# Editing a minibinder against a carboxypeptidase regulatory-like domain protein

The target was a carboxypeptidase regulatory-like domain-containing protein from Alphaproteobacteria, and the sequence used may represent just one domain. Its binding site consisted mostly of strands and loops, mixing hydrophobic side chains with acidic residues and glycines.

Target sequence: MSKADPAVRRQIEALIAVEIAAYPVGDRAGRMTVEAFKANLREPRPVTVNFSGGITQKCWSVTRGDGCYRVIYLPSAGYFSLCVESDFGPLDIGVHGDAIGCYASV

Starting binder, 94 residues: SPAEAFVREAREAIRRARRRGEDQEIESGEGVRLVAKVKREGNKNKIVITVTKPNGRSARYVLPFSDGPRMSKIEEMALERLLRMILEFLRRKN

Folding the sequences together gives this model.
Amino acid sequence: MSKADPAVRRQIEALIAVEIAAYPVGDRAGRMTVEAFKANLREPRPVTVNFSGGITQKCWSVTRGDGCYRVIYLPSAGYFSLCVESDFGPLDIGVHGDAIGCYASV
Amino acid sequence: SPAEAFVREAREAIRRARRRGEDQEIESGEGVRLVAKVKREGNKNKIVITVTKPNGRSARYVLPFSDGPRMSKIEEMALERLLRMILEFLRRKN
């Protein structure tokens, strides 16, 4: 674990907390989306993610895996990514944005 | 190239597995094998793809899919990305 990992973890947690607080919950769909996301939210943990072109990068997983999809944070870009699970770690598929948006896209 | 040709066949085999809901298997003349197994666990559907080289090294990938007759845009993005990974795997010397 690098010396910067605790700071990055706190930054990710802060980003997610802001996102949850701002998410529209005036209707049932919004409330259900936020509750489902919160139920699957996990402590950010380092993970190596696969990108096209044979590129891998250290990222941070923020949701439990469901055997199919996982949401990660990509520090180099400053956004979240929806990934597919693989034996070589998560695979970025080009679905990027905020954490709830990535999670709710499937 | 032989790897690109195999990946084209892999795409079709994976699409057949999704469409038919049945396991699929293909093998190249060079002995590269792909097995696509359909798994239905509750409301989660996926195809587990195992690619094995003649030297015995293997890689495994997952394609999630919904029950609808067409692949969603997200499913298509996932398929294209895993096919790229298969191509890269086949091009590695080990």

A script chose the edits and applied them to the best design so far, called the incumbent. All structures and binding effects described here were estimated by computation, and confirming them would take experiments.

## P64F/M77Y

Binder P64, on strand 4, rested against target C68, Y69 and V84, while binder M77, on helix 2, lay against target G94 and V95. Making both aromatic was predicted to impair binding severely. No reliable bound arrangement emerged. The rings may have been too bulky, but this design could not separate their effects.

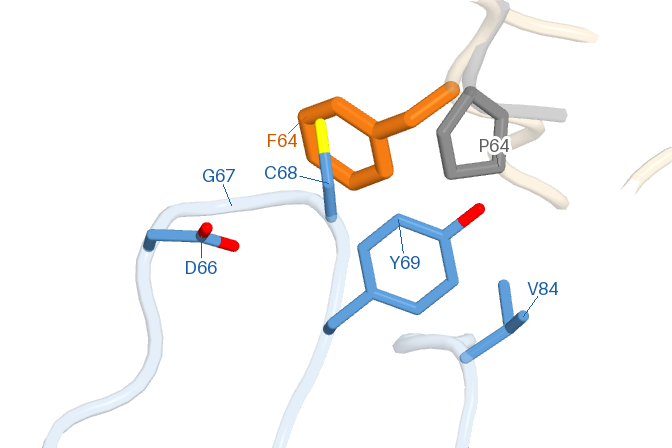
P64F laid onto the earlier design's pose, with the old side chain in gray, the new one in orange, and target D66, G67, C68, Y69 and V84 in blue. Throughout, dashed lines are the polar contacts of just the one model drawn; only those that persist from model to model count as bonds in the text.

## R60N

On binder strand 4, R60 formed a salt bridge with target D87. Replacing it with asparagine left predicted binding about the same, and the starting design remained the incumbent. N60 hydrogen-bonded to the same aspartate, suggesting that a neutral polar contact could stand in for the charge pair.

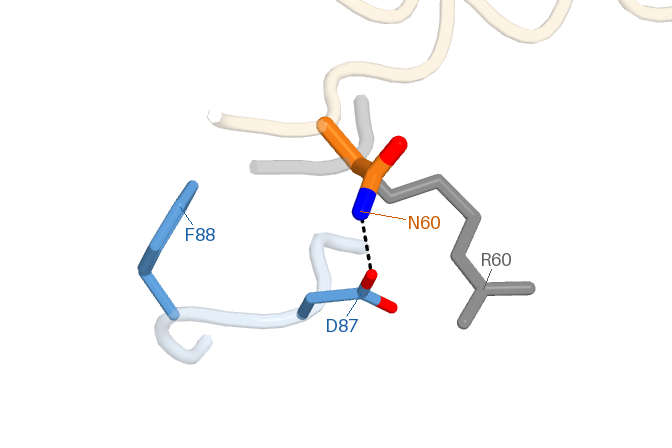
R60N beside target D87 and F88.

## R84E

Binder R84, on helix 2, had no consistent contact with the target. Reversing its charge was predicted to improve binding greatly, and this design became the incumbent.

The new glutamate hydrogen-bonded to target S52. Nearby, binder R81 gained a hydrogen bond to the backbone of target F51 while losing its salt bridge to target D92, and binder M85 reached target F88. A carboxylate is a good acceptor for a serine hydroxyl, so the edit probably helped anchor this part of the helix.

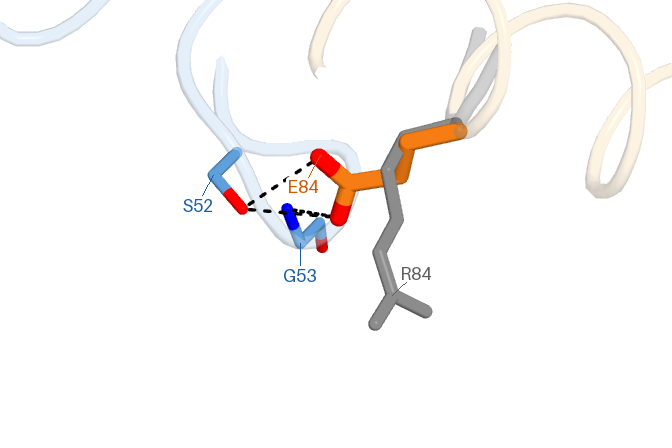
R84E beside target S52 and G53.

## P64F

Phenylalanine alone replaced the binder proline that sat against target C68, Y69 and V84. The edit was predicted to impair binding sharply. The ring touched target G67 and C68 but neither Y69 nor V84, and binder K44 and A78 lost their contacts with target D66 and I93. A large residue apparently could not settle where the compact proline had.

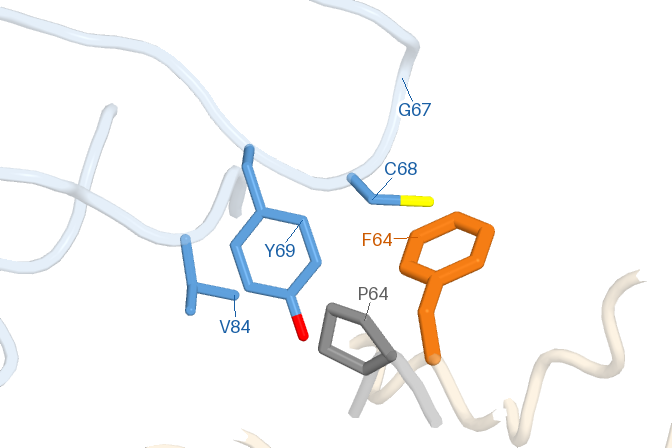
P64F with target G67, C68, Y69 and V84.

## E75W

Binder E75, on helix 2, had no lasting partner on the target. Tryptophan here was predicted to impair binding greatly. It found no steady partner either, although elsewhere binder M71 met target V106 and binder R60 lay less closely against target D87. These shifts did not explain so large a loss.

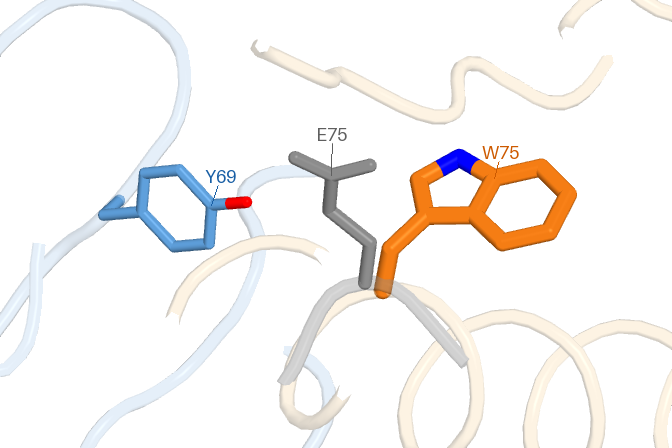
E75W with target Y69.

## R60L/E75Y

This design replaced binder R60, the salt-bridge partner of target D87, with leucine, and the noncontacting E75 with tyrosine. Together the edits were predicted to impair binding heavily.

L60 still touched target D87 and hydrogen-bonded to it through the backbone, but the charge pair was gone. Y75 made no regular contact. Given the E75W result, replacing that glutamate with an aromatic may have contributed, though the leucine was never tested alone.

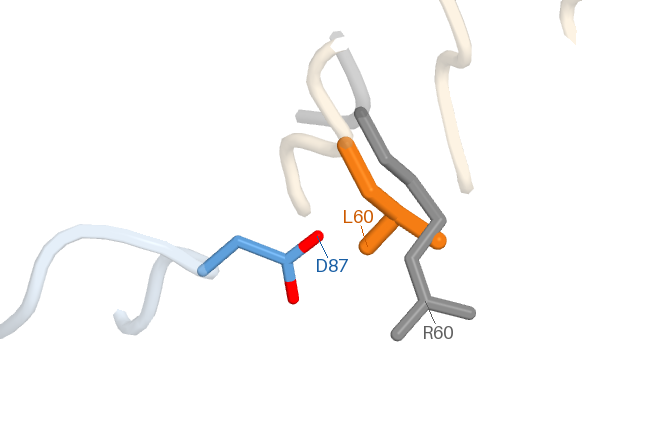
R60L beside target D87.

## P64K/R81K

Lysines replaced binder P64, next to target C68, Y69 and V84, and binder R81, which reached from helix 2 to hydrogen-bond with the backbone of target N50, F51 and D92. The pair was predicted to impair binding severely, and the binder could not be placed with confidence. A charge may have suited the proline's largely nonpolar surroundings poorly, and lysine lacks arginine's broad hydrogen-bonding head. Either could have mattered.

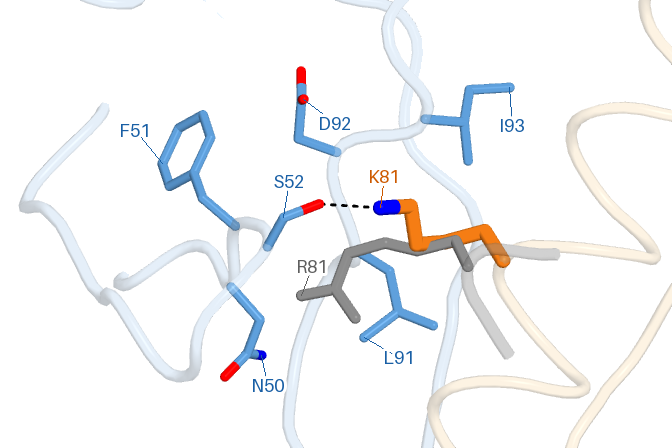
R81K with target N50, F51, S52, L91, D92 and I93.

## R81F/E84Y

Binder R81 bonded to the target backbone, and binder E84, a helical turn away, bonded to target S52. Swapping them for phenylalanine and tyrosine was predicted to impair binding greatly. There was no trustworthy complex to inspect. Losing polar anchors and crowding rings onto one face of the helix were both plausible causes.

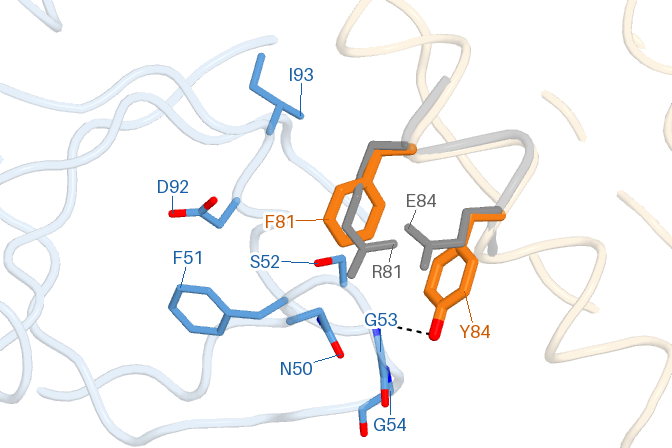
R81F/E84Y with target N50 through G54, D92 and I93.

## R81M

Besides its hydrogen bonds to the target backbone, binder R81 leaned against target F51, D92 and I93. Methionine in its place was predicted to improve binding, and the edit joined R84E in the incumbent.

M81 nestled among target N50, F51, S52, L91 and I93, and binder M77 also came into contact with I93. A flexible, unbranched hydrophobic chain probably fitted this partly nonpolar patch well enough to outweigh the lost hydrogen bonds, without the cost of burying a charge.

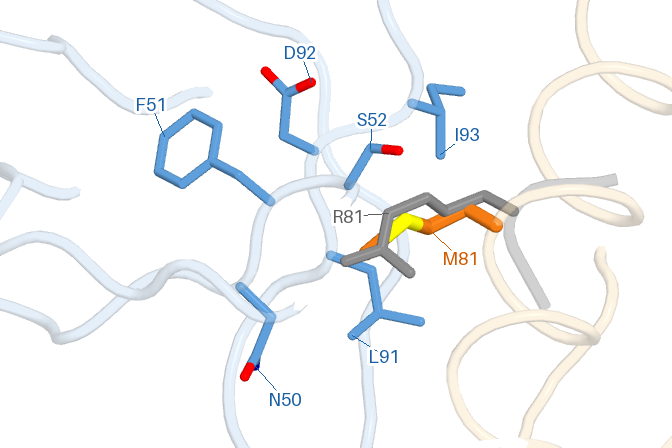
R81M with target N50, F51, S52, L91, D92 and I93.

## V62I/L82I

Binder V62, on strand 4, only grazed target G67, V84 and E85, and binder L82, on helix 2, just brushed target L91. Changing both to isoleucine was predicted to improve binding, and both edits were carried forward.

I62 sat against target C68 and E85 and formed a backbone-to-backbone hydrogen bond with E85. Along the same strand, binder R60 gained a similar bond to target D87, and binder Y61 met target S86. Binder I82 remained a marginal contact. Closer pairing of strand 4 with the target was a likely reason for the gain, though neither edit was tested alone.

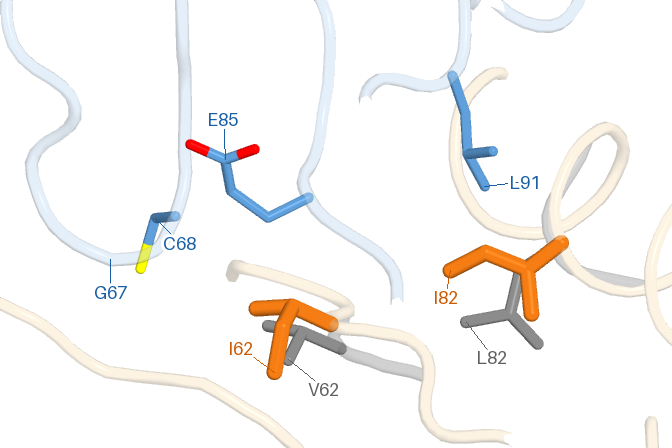
V62I/L82I with target G67, C68, E85 and L91.

## A59H

The small side chain of binder A59, on strand 4, touched target F88. Histidine was predicted to impair binding. It kept the F88 contact, but the backbone of binder R60 lost its hydrogen bonds to target D87, and binder Y61 parted from target S86. The larger residue may have wedged the strand away from the target loop.

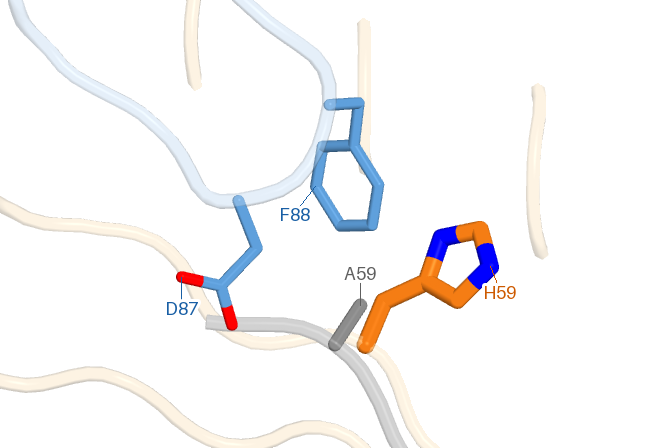
A59H beside target D87 and F88.

## A78H/M85S

On binder helix 2, A78 faced target I93, while M85 touched target N50, F88 and L91. Enlarging the first to histidine and shrinking the second to serine was predicted to impair binding severely. The binder's placement became uncertain. Crowding at target I93 or loss of the methionine's packing could have been responsible, and this design did not distinguish them.

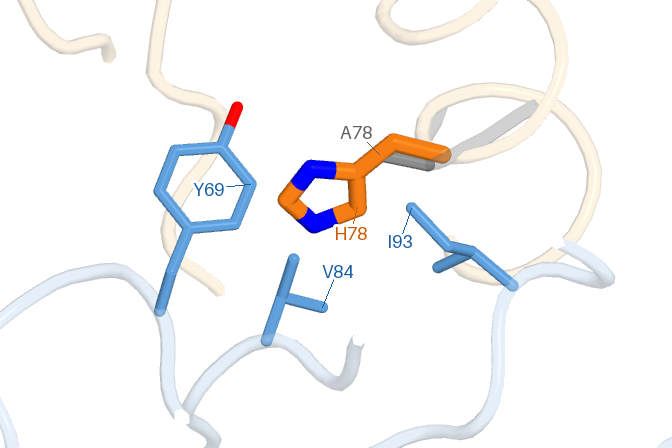
A78H with target Y69, V84 and I93.

## I82F

Binder I82 made only glancing contact with target L91. Phenylalanine here was predicted to impair binding sharply. The ring did reach target V84 and L91, but binder K44 lost target D66, and binder K46 and I62 both lost target C68. Extra bulk at this spot probably shifted the binder enough to loosen its strands from the target.

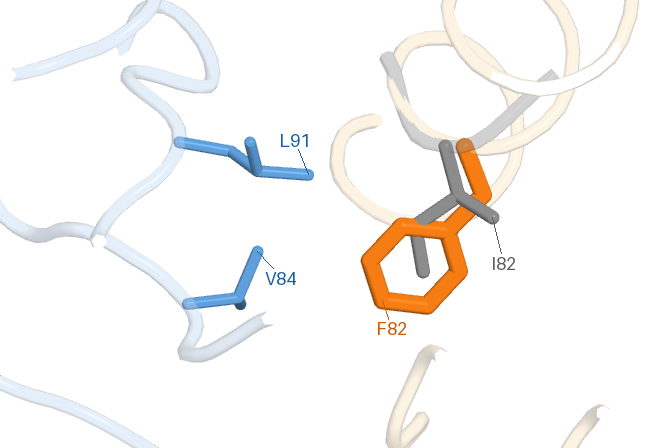
I82F beside target V84 and L91.

## I62V/M81Y

Binder I62, in contact with target C68 and E85, went back to valine, and tyrosine replaced binder M81 among target N50, F51, S52, L91 and I93. The combination was predicted to impair binding greatly.

V62 still touched target E85 but lost the backbone bond and the C68 contact. Y81 lay against target D92, I93 and G94, leaving most of the methionine's patch. Both regions appeared to fit less well, so the loss could not be assigned to one edit.

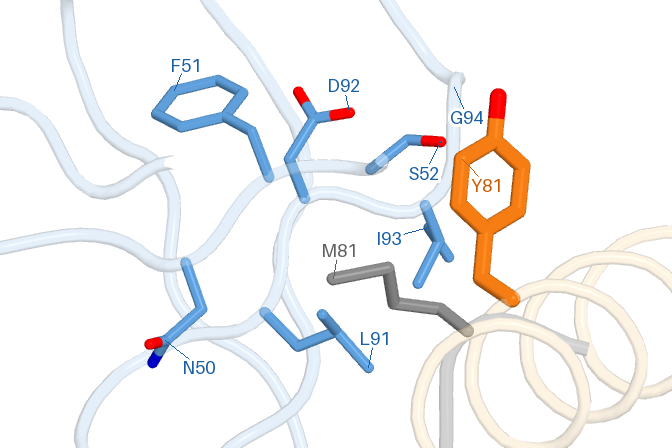
M81Y with target N50 through S52 and L91 through G94.

## K44R

Binder K44, on strand 3, lay against target D66. With arginine, predicted binding was essentially unchanged, and the incumbent kept its lysine. R44 formed a salt bridge with D66 and also reached target C68 and Y69. The cost of ordering a long charged side chain and removing its water may have offset those contacts.

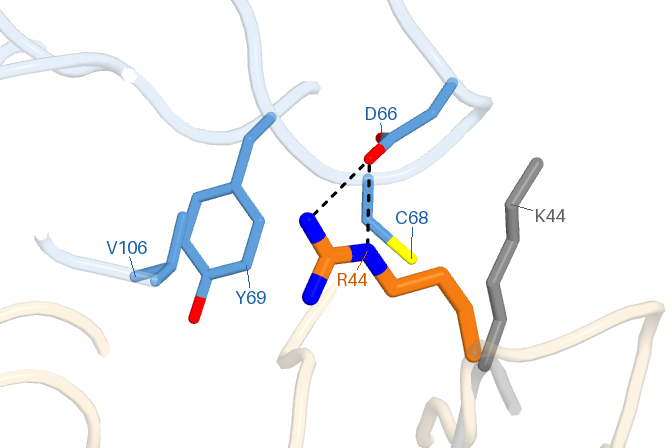
K44R with target D66, C68, Y69 and V106.

## M85S

Serine alone replaced binder M85, which spanned target N50, F88 and L91. The edit was predicted to make little difference to binding and was not retained.

S85 scarcely reached target F88 and L91, but binder Y61 met L91, binder I82 met target V84, and binder E88 hydrogen-bonded to the backbone of target G54. These neighbors may have compensated. The result also pointed to A78H as the likelier problem in A78H/M85S.

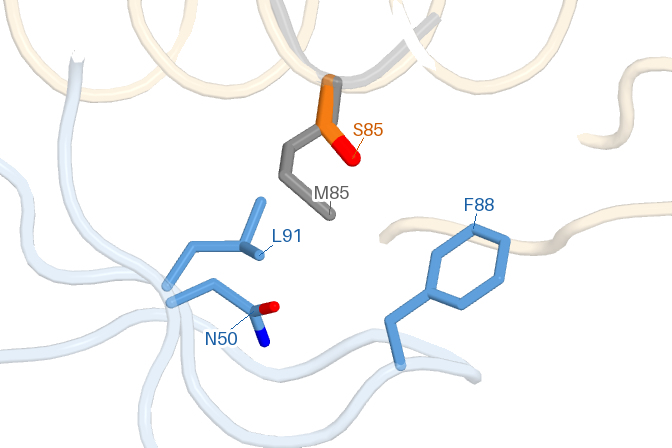
M85S with target N50, F88 and L91.

## P64V

Valine, close to proline in size, replaced binder P64 against target C68, Y69 and V84. It was predicted to impair binding heavily. V64 kept C68 and Y69 but missed V84, binder K44 and K46 lost their contacts, and the backbone bond between binder I62 and target E85 disappeared. Bulk alone therefore seemed an incomplete explanation here, and proline's ring shape or backbone restraint probably mattered too.

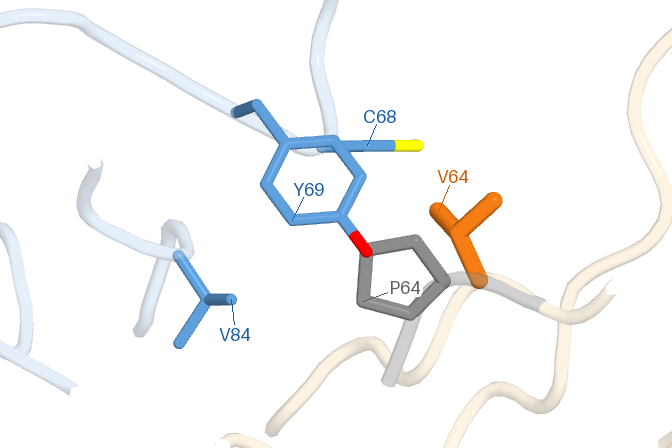
P64V with target C68, Y69 and V84.

## I74V

Binder I74, on helix 2, touched target V95, S105 and V106. Trimming it to valine had no clear effect on predicted binding, so isoleucine stayed. V74 retained only the V106 contact, which suggested that the longer reach added little.

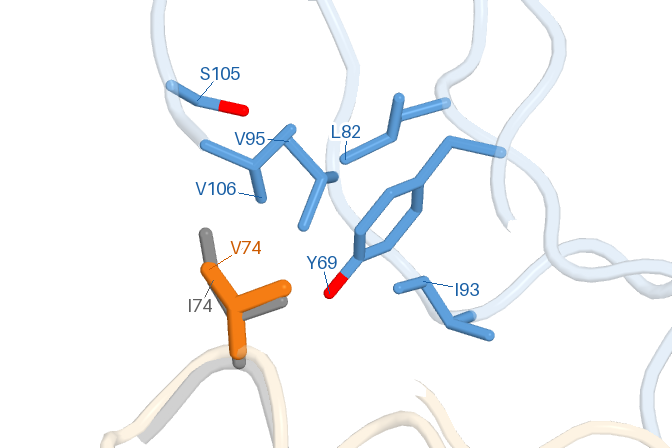
I74V with target Y69, L82, I93, V95, S105 and V106.

## P64L

Leucine put a longer, more flexible side chain where binder P64 met target C68, Y69 and V84. This was predicted to impair binding greatly. L64 touched C68 and Y69 without reaching V84, and binder I62 lost both its packing and its backbone bond with target E85. As with valine, removing the proline seemed to disturb the seating of strand 4.

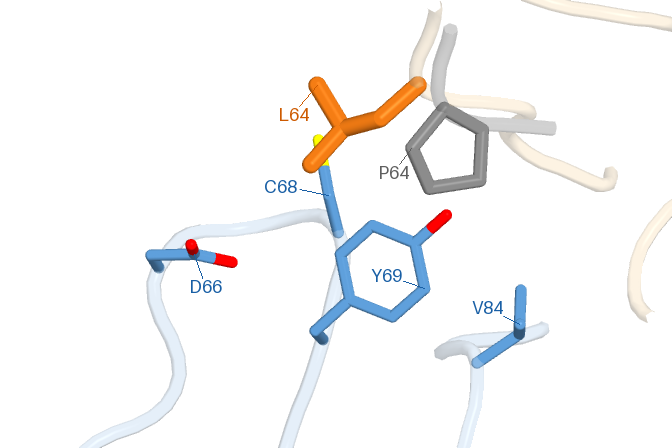
P64L with target D66, C68, Y69 and V84.

## V62I/R81M/L82I/R84E

The best design overall carried these four edits and was predicted to bind far better than the start, with a confidently modelled interface.

Final sequence: SPAEAFVREAREAIRRARRRGEDQEIESGEGVRLVAKVKREGNKNKIVITVTKPNGRSARYILPFSDGPRMSKIEEMALEMILEMILEFLRRKN

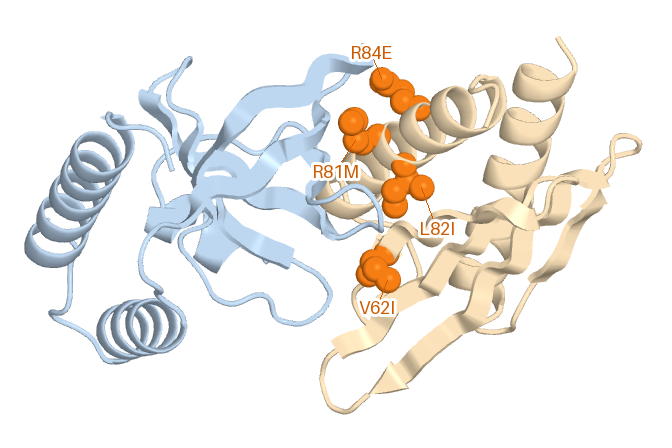
The whole final complex, with the target in pale blue, the binder in pale orange, and side chains that differ from the start as orange spheres.

## What this target wants from a binder

The predictions favored a binder whose strand 4 lay closely along target E85 through F88, with backbone hydrogen bonds from binder positions 60 and 62. They favored a small alanine at 59, isoleucine at 62 (introduced together with isoleucine at 82), and especially proline at 64, against target C68, Y69 and V84. Every design that replaced that proline fared far worse.

On binder helix 2, the preferred side chains were a flexible hydrophobic methionine at 81, against target F51, L91 and I93, and a hydrogen-bond-accepting glutamate at 84, beside target S52. Alanine at 78 probably needed to stay small. Binder positions 44, 60, 74 and 85 were more forgiving, accepting arginine, asparagine, valine and serine, respectively, in the designs tested.

The predictions argued against aromatics at binder positions 75 and 82, and possibly at 81, where they were tried only alongside other edits. Above all, they disfavored side chains that filled space locally at the expense of the fit between the binder's strands and the target.